Designing a minibinder for a halobacterial NYN domain protein

A protein surface that mixes small hydrophobic side chains with charged ones poses a double problem: a binder must cover the nonpolar patches without stripping water from charges that it leaves unpaired. The target here, an NYN domain-containing protein from Halobacteria, presented such a surface, formed largely by helices.

The target sequence was: MEQQDHRQGTTVNHRVALFVDGPNVLREEFDVDLDDVRQTAEETGQLVLTNLYLDEHATPGLIQAAEARGFAITVTSGDVDVRLAVDLTAFAVEKRADIIIIASRDTDFKPAIETANQYGIQTIAVSPSAFGRSDALRNAASRSQTLNAKTAETQDETQPQFIGYDDQ

The starting binder, 79 residues long, faced the site with two helices and had the sequence: HNSRYSGHPPEVEARWRRELAPLLRALEKTMNAKKRVDRRLARDGGKSEADRALRAELKAQIDELWRQIFQVTDEFDAQ

Co-folded model of the target and the binder:
Amino acid sequence: MEQQDHRQGTTVNHRVALFVDGPNVLREEFDVDLDDVRQTAEETGQLVLTNLYLDEHATPGLIQAAEARGFAITVTSGDVDVRLAVDLTAFAVEKRADIIIIASRDTDFKPAIETANQYGIQTIAVSPSAFGRSDALRNAASRSQTLNAKTAETQDETQPQFIGYDDQ
Amino acid sequence: HNSRYSGHPPEVEARWRRELAPLLRALEKTMNAKKRVDRRLARDGGKSEADRALRAELKAQIDELWRQIFQVTDEFDAQ
Repeated sequence: MEQQDHRQGTTVNHRVALFVDGPNVLREEFDVDLDDVRQTAEETGQLVLTNLYLDEHATPGLIQAAEARGFAITVTSGDVDVRLAVDLTAFAVEKRADIIIIASRDTDFKPAIETANQYGIQTIAVSPSAFGRSDALRNAASRSQTLNAKTAETQDETQPQFIGYDDQ
Repeated sequence: HNSRYSGHPPEVEARWRRELAPLLRALEKTMNAKKRVDRRLARDGGKSEADRALRAELKAQIDELWRQIFQVTDEFDAQ
């Protein structure tokens, strides 16, 4: 038998779609760097979509900064997470990606994630920080990750990061 | 480029759009309505019995819409 195991040890070059829930991720307390969000997705495969969802209160400066980082912007007067979930569902049904990454804290995405899973699309939940994590979203997705936001620099410098949940 | 869309005949795509699009629109409308009720309940500490009942009804409608979306997408994928 041929012993050439052609699993190649690494992933095939998958098409990746990134959906970012702006209001729930781009909060001051998380200090999220959109470059890090994009980099996380690029490490997973080839980006075919990078959408950032914003509400109608988004400033032109935020929009310009996100566009400079390669994000397509969707602004909605309705709830952002609802529009994202609907768009994600449509994208999954159209089979436009092999992997869908959702950066959010909200639980409303579970049925959309389940739809993507039914189509064999891998889903990755990305949380803005350990304190911004949604267990329901993490449990629905195939994988989960937490961004290394600089939470210590935006909070009390004397506060340890690994004291238990209620010791802070 | 949308080359991966070439997997479905035009008549199948038209049927899918006819069946799925209204469900997605209804889902968006109903989810937004539930979000408004959730915000009211957050403001009153969850006290309104009428709003709790409405939230439960809207959740049931959302669950049913998702079930119908799953059914349509399963039929579409099978073709």

Every structure and outcome described here was computed, and none was confirmed by experiment. Each mutation was made in the baseline, meaning the best binder obtained up to that point.

Under T73I, the predicted affinity of the starting binder moved downward. T73, in binder helix 2, had rested against target Y119. Isoleucine removed a hydroxyl group and added bulk, but the design could not be placed reliably on the target, so its new contacts were unknown.

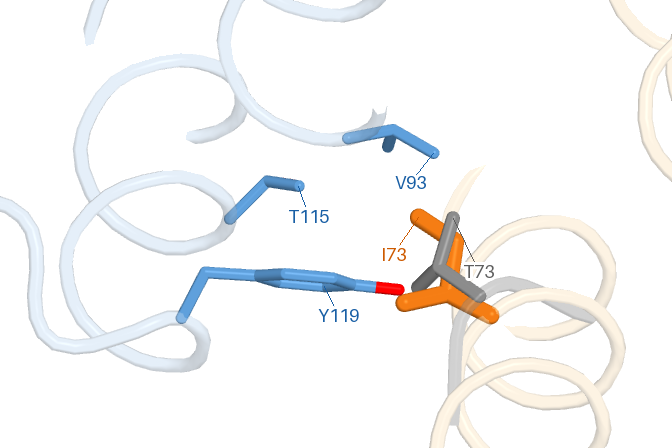
T73I is overlaid on the earlier design's pose, with the old side chain in gray, the new one in orange and target V93, T115 and Y119 in blue. In every panel, a dashed line is a polar contact in that particular model; a bond that most other predictions lack is treated as absent in the text.

The binder bearing T73V underperformed the baseline in the prediction, and its placement was also uncertain. Valine has nearly the shape of threonine, with a methyl in place of the hydroxyl. Bulk alone therefore seemed an unlikely cause of the two losses, and the hydroxyl may have suited the surroundings of target Y119. Threonine was retained.

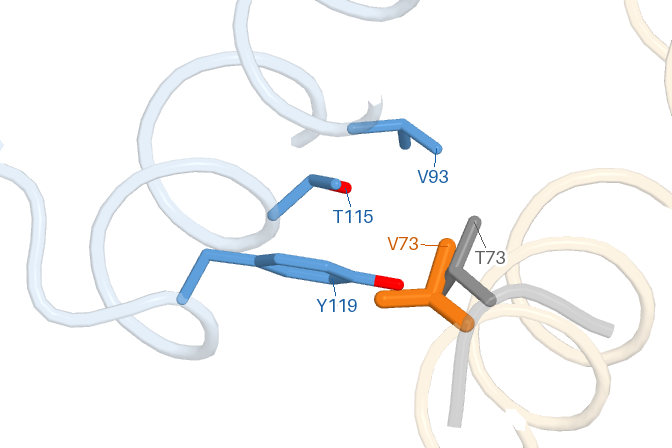
T73V is overlaid on the earlier design's pose near target V93, T115 and Y119.

For R39A, the binding prediction was a loss. R39, in binder helix 1, had formed a salt bridge with D79 in a target loop, which alanine could not do. That missing charge pair was a plausible cause, although no dependable bound structure emerged to support it. Arginine stayed.

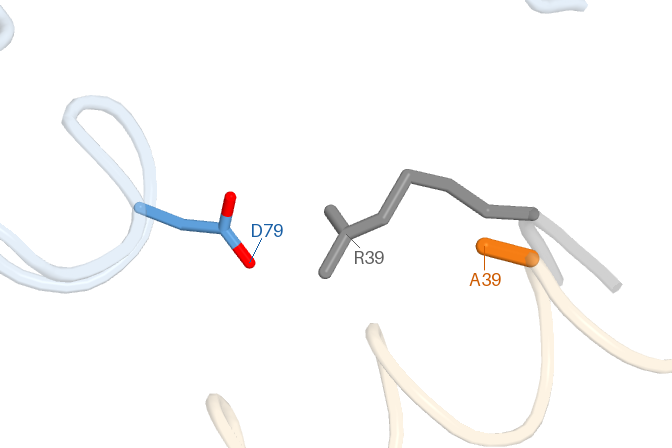
R39A is shown beside target D79.

Under E28S, the modelled affinity fell. E28, in binder helix 1, had lain against target V82, a reminder that glutamate carries nonpolar methylene groups as well as a charge. Serine may have been too short to substitute, but the binding geometry was too uncertain to tell. The starting binder remained the baseline.

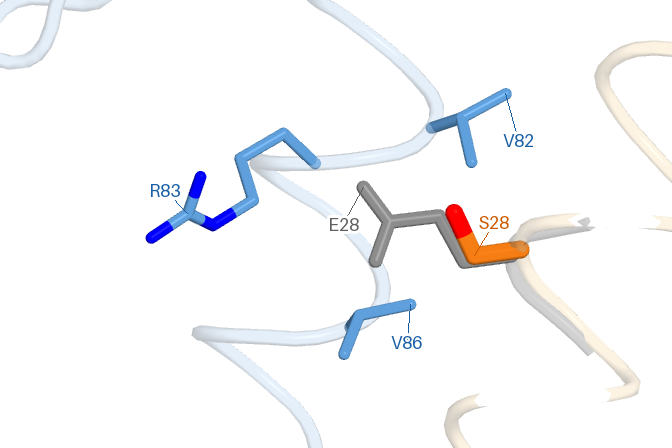
E28S is overlaid on the earlier design's pose near target V82, R83 and V86.

The binder bearing N32L was predicted to outperform the baseline by a wide margin. In binder helix 1, asparagine had made a hydrogen bond to the backbone of target D79, whereas leucine packed against both D79 and V82. Elsewhere, binder W16 gained contact with target E94, binder L27 met target V86, and binder E28 formed a salt bridge with target R83. Covering nonpolar surface was probably worth more than a hydrogen bond for which water could compete. This design became the baseline.

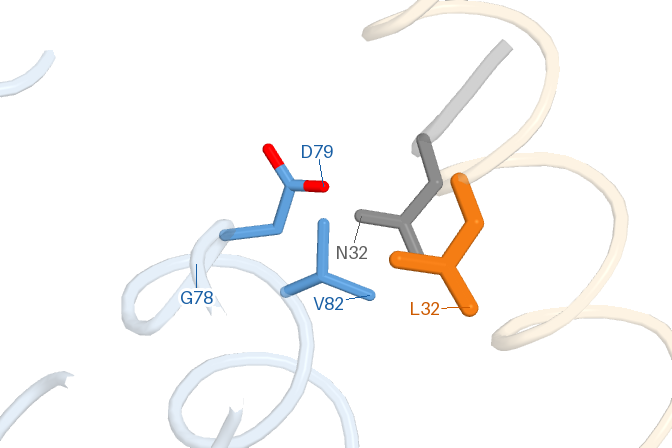
N32L is shown with target G78, D79 and V82.

For R17H, the computed result was a large loss of binding. R17, in binder helix 1, had paired with target E94, but histidine, shorter and mostly uncharged at neutral pH, kept no consistent contact. The binder shifted and its L27 left target V86, suggesting that the salt bridge had helped hold the helix in position. The mutation was discarded.

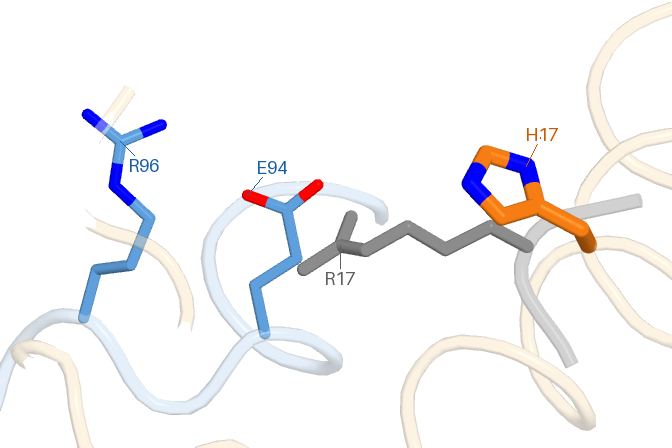
R17H is shown with target E94 and R96.

Under F70K, the predicted affinity moved upward. F70, in binder helix 2, had touched target Q118 and Y119, while its backbone made a hydrogen bond to Y119. Lysine kept the Q118 contact and the backbone bond but gave up the packing against Y119. These contacts did not explain the gain, though a flexible chain may have fitted more easily than a rigid ring. F70K joined N32L in the baseline.

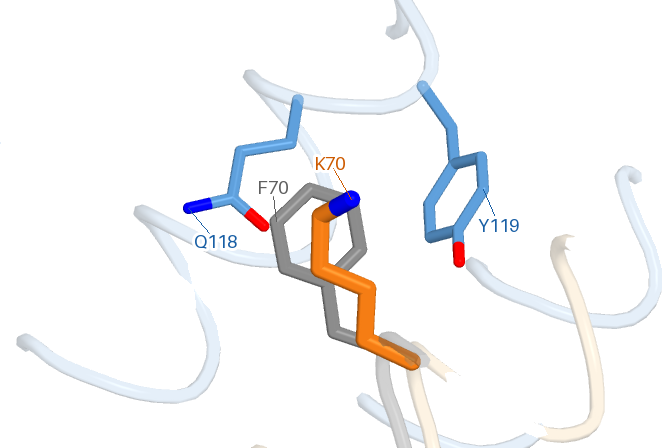
F70K is shown with target Q118 and Y119.

The binder bearing M31V fell far below the baseline in predicted binding. M31, in binder helix 1, had leaned on target V82, and the valine design had no trustworthy placement. Valine is shorter, branches close to the backbone and favors helices less, so either reach or helix stability could have suffered. Methionine was kept.

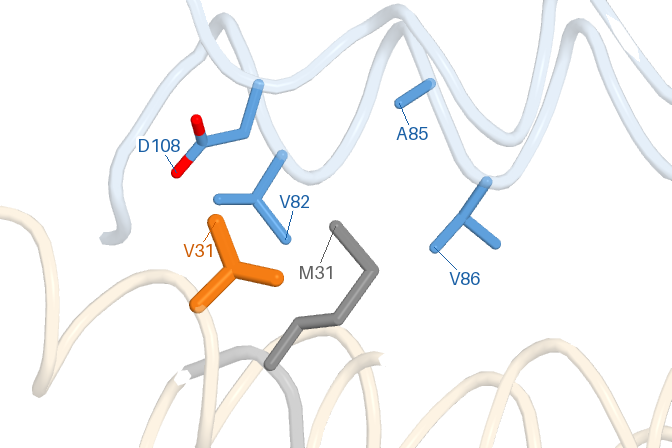
M31V is shown among target V82, A85, V86 and D108.

The binding prediction for W16Y was a large loss. The tryptophan in binder helix 1 had covered target V93 and E94, while the smaller tyrosine only grazed target A90 and E94. The binder moved and picked up other contacts, including its L24 with target T89, but lost the links from its R17, L27 and W66 to target E94, V86 and T89, respectively. The broad indole ring appeared to help seat the binder, and it was retained.

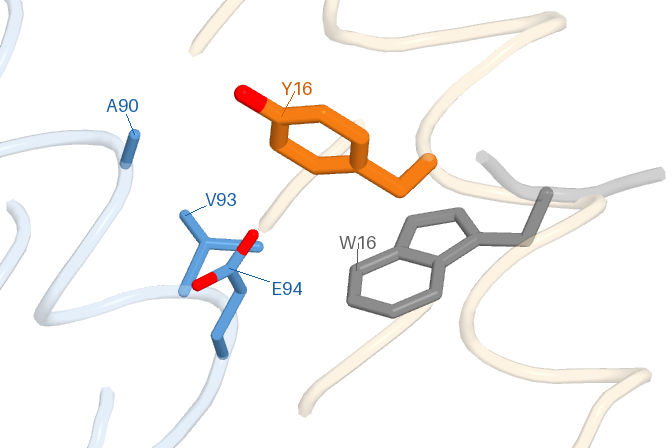
W16Y is shown with target A90, V93 and E94.

Under D74G, the computed affinity dropped sharply. D74, in binder helix 2, had formed a hydrogen bond with target Y119, and glycine offered no lasting contact. The binder again shifted, gaining some contacts while its R17 lost target E94 and its L27 and E28 lost target V86. Both the missing bond and the tendency of glycine to loosen helices may have contributed. The baseline stood.

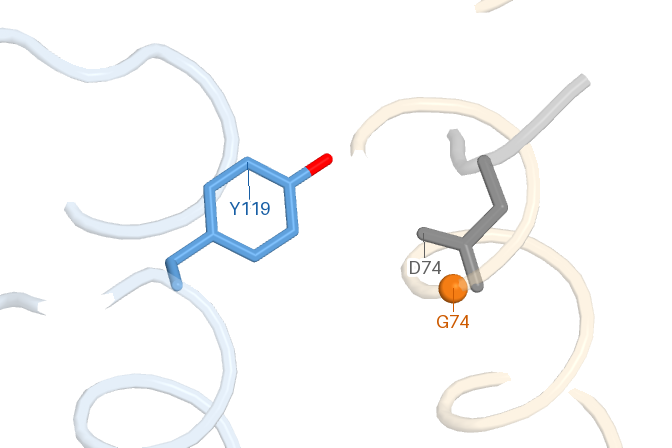
D74G is shown beside target Y119.

The binder bearing W66Y outperformed the baseline in modelled binding. W66, in binder helix 2, had made a hydrogen bond to target T89 and lain against target P111 and A112. Tyrosine preserved all of this and also packed against T89. Since both side chains combine an aromatic face with a hydrogen bond donor, the smaller ring may simply have fitted this spot more closely. W66Y was carried forward with N32L and F70K.

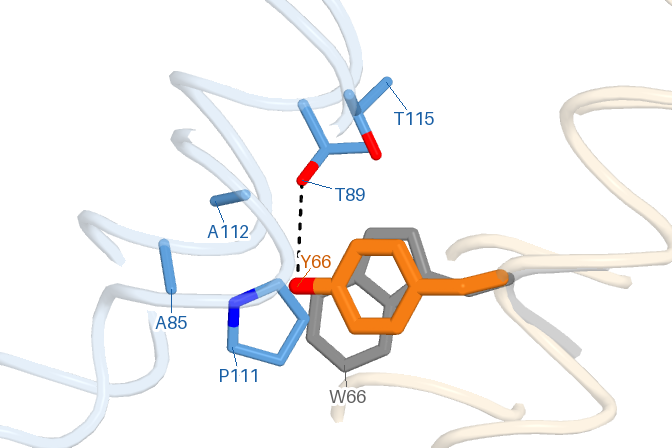
W66Y is shown among target A85, T89, P111, A112 and T115.

For D77W, the prediction was essentially no change in binding. D77, in binder helix 2, had formed a salt bridge with target K95. Tryptophan instead lay along target E94 and K95 and made a hydrogen bond to the backbone of target V93. The new interactions apparently just offset the lost charge pair, and the mutation was not adopted.

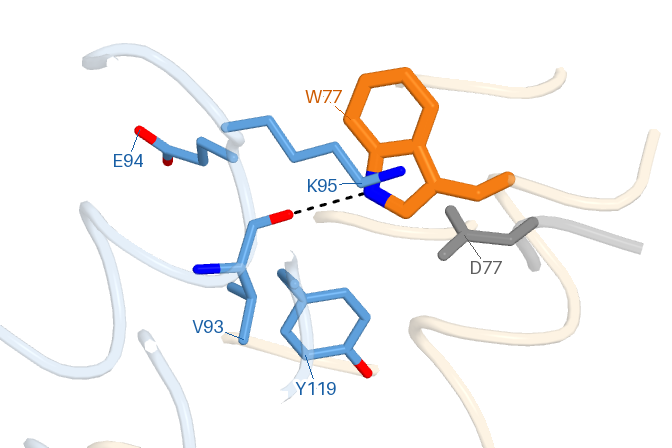
D77W is shown with target V93, E94, K95 and Y119.

Under K70I, the expected affinity held about level. In the current baseline, binder K70 contacted only target Q118; isoleucine gave up that contact and made a hydrogen bond through its own backbone to target Y119. A positive charge thus seemed unnecessary, and the earlier gain from F70K may have come from removing the ring. Lysine stayed.

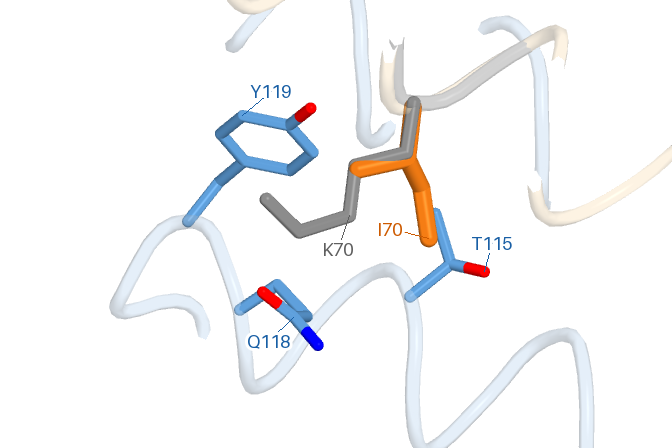
K70I is shown with target T115, Q118 and Y119.

The binder bearing D77Q was predicted to perform like the baseline. Glutamine exchanged the salt bridge to target K95 for contact with target Y119, while binder Y5 came to rest against K95. An acid, an amide and a large aromatic had now served about equally, which suggested a tolerant position. The baseline was unchanged.

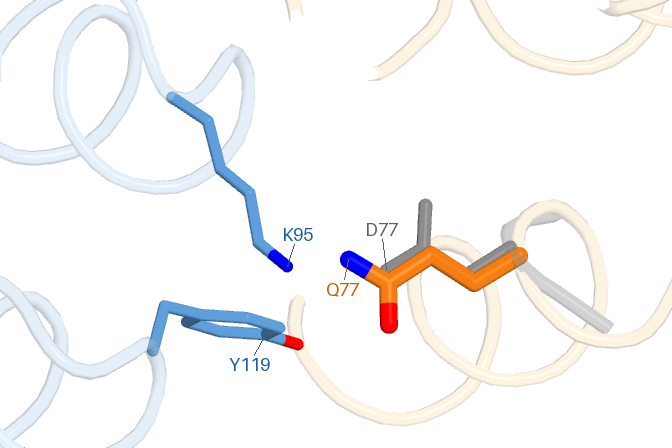
D77Q is shown with target K95 and Y119.

For L27I, the computed effect on binding was roughly neutral. L27, in binder helix 1, had packed against target V86, which isoleucine only brushed. Meanwhile, target T89 gained contact with binder L24 and lost it with binder I69. These small rearrangements may have cancelled out, and leucine was kept.

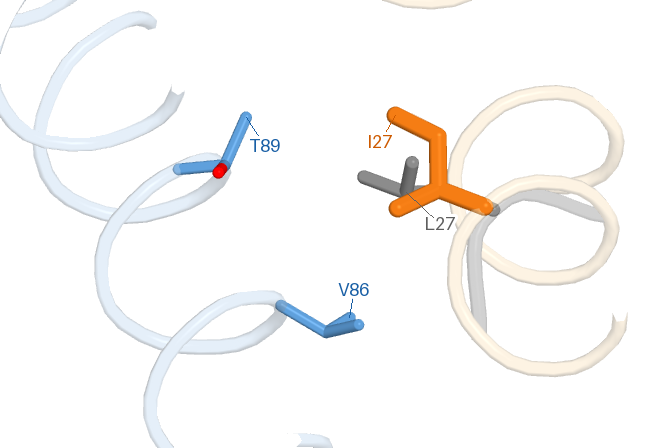
L27I is shown with target V86 and T89.

Under T73I, now made in the triple mutant baseline, the predicted affinity moved downward. Isoleucine touched target V93 and Y119 just as threonine had. However, binder W16 lost target V93 and E94, and binder I69 lost target T89, while binder N2 and R4 made new hydrogen bonds to the target. The more hydrophobic, larger side chain may have disturbed neighboring packing, although the earlier valine result pointed to the missing hydroxyl as well. The mutation was rejected.

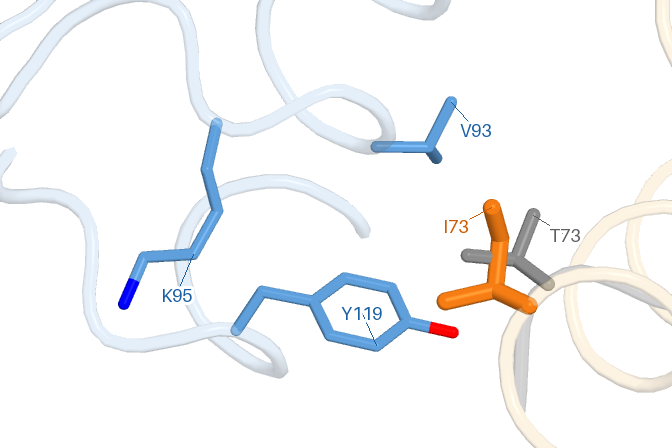
T73I is shown with target V93, K95 and Y119.

The binder bearing K70R performed like the baseline in the prediction. Arginine kept the contact that lysine had with target Q118, added a hydrogen bond to it, and bonded through its backbone to target Y119. The extra bonds brought no clear benefit, perhaps because they only replaced bonds to water, and lysine was retained.

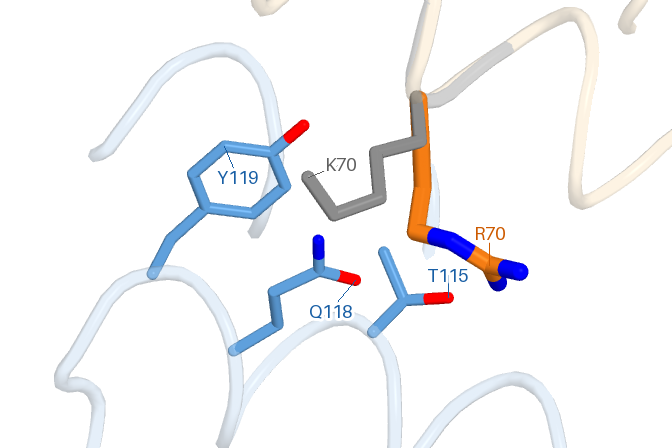
K70R is shown with target T115, Q118 and Y119.

The best design overall carried N32L, F70K and W66Y. It was predicted to bind far better than the starting binder, and its interface was modelled with confidence.

Its sequence was: HNSRYSGHPPEVEARWRRELAPLLRALEKTMLAKKRVDRRLARDGGKSEADRALRAELKAQIDELYRQIKQVTDEFDAQ

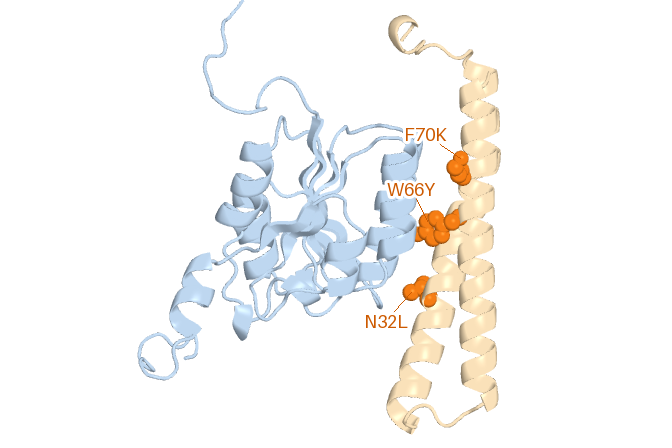
The final complex is shown with the target in pale blue, the binder in pale orange and the mutated side chains L32, Y66 and K70 as orange spheres.

Taken together, the predictions favored a binder that laid a hydrophobic stripe along the target helix from V82 to V93, with charge pairs at either end. On binder helix 1, this meant leucine at 32 and methionine at 31 over target V82, leucine or isoleucine at 27 near target V86, and tryptophan at 16 over target V93 and E94. Arginines at binder positions 17 and 39 supplied long, positive partners for target E94 and D79. On binder helix 2, the preferred residues were tyrosine at 66 against target T89, P111 and A112, with threonine at 73 and a hydrogen-bonding aspartate at 74 beside target Y119.

Binder positions 70 and 77 allowed more variety, although lysine was favored over phenylalanine at 70. The changes to avoid, according to the predictions, were shorter side chains at binder positions 16, 17, 28, 31 and 39, glycine at 74, and valine or isoleucine in place of the threonine at 73.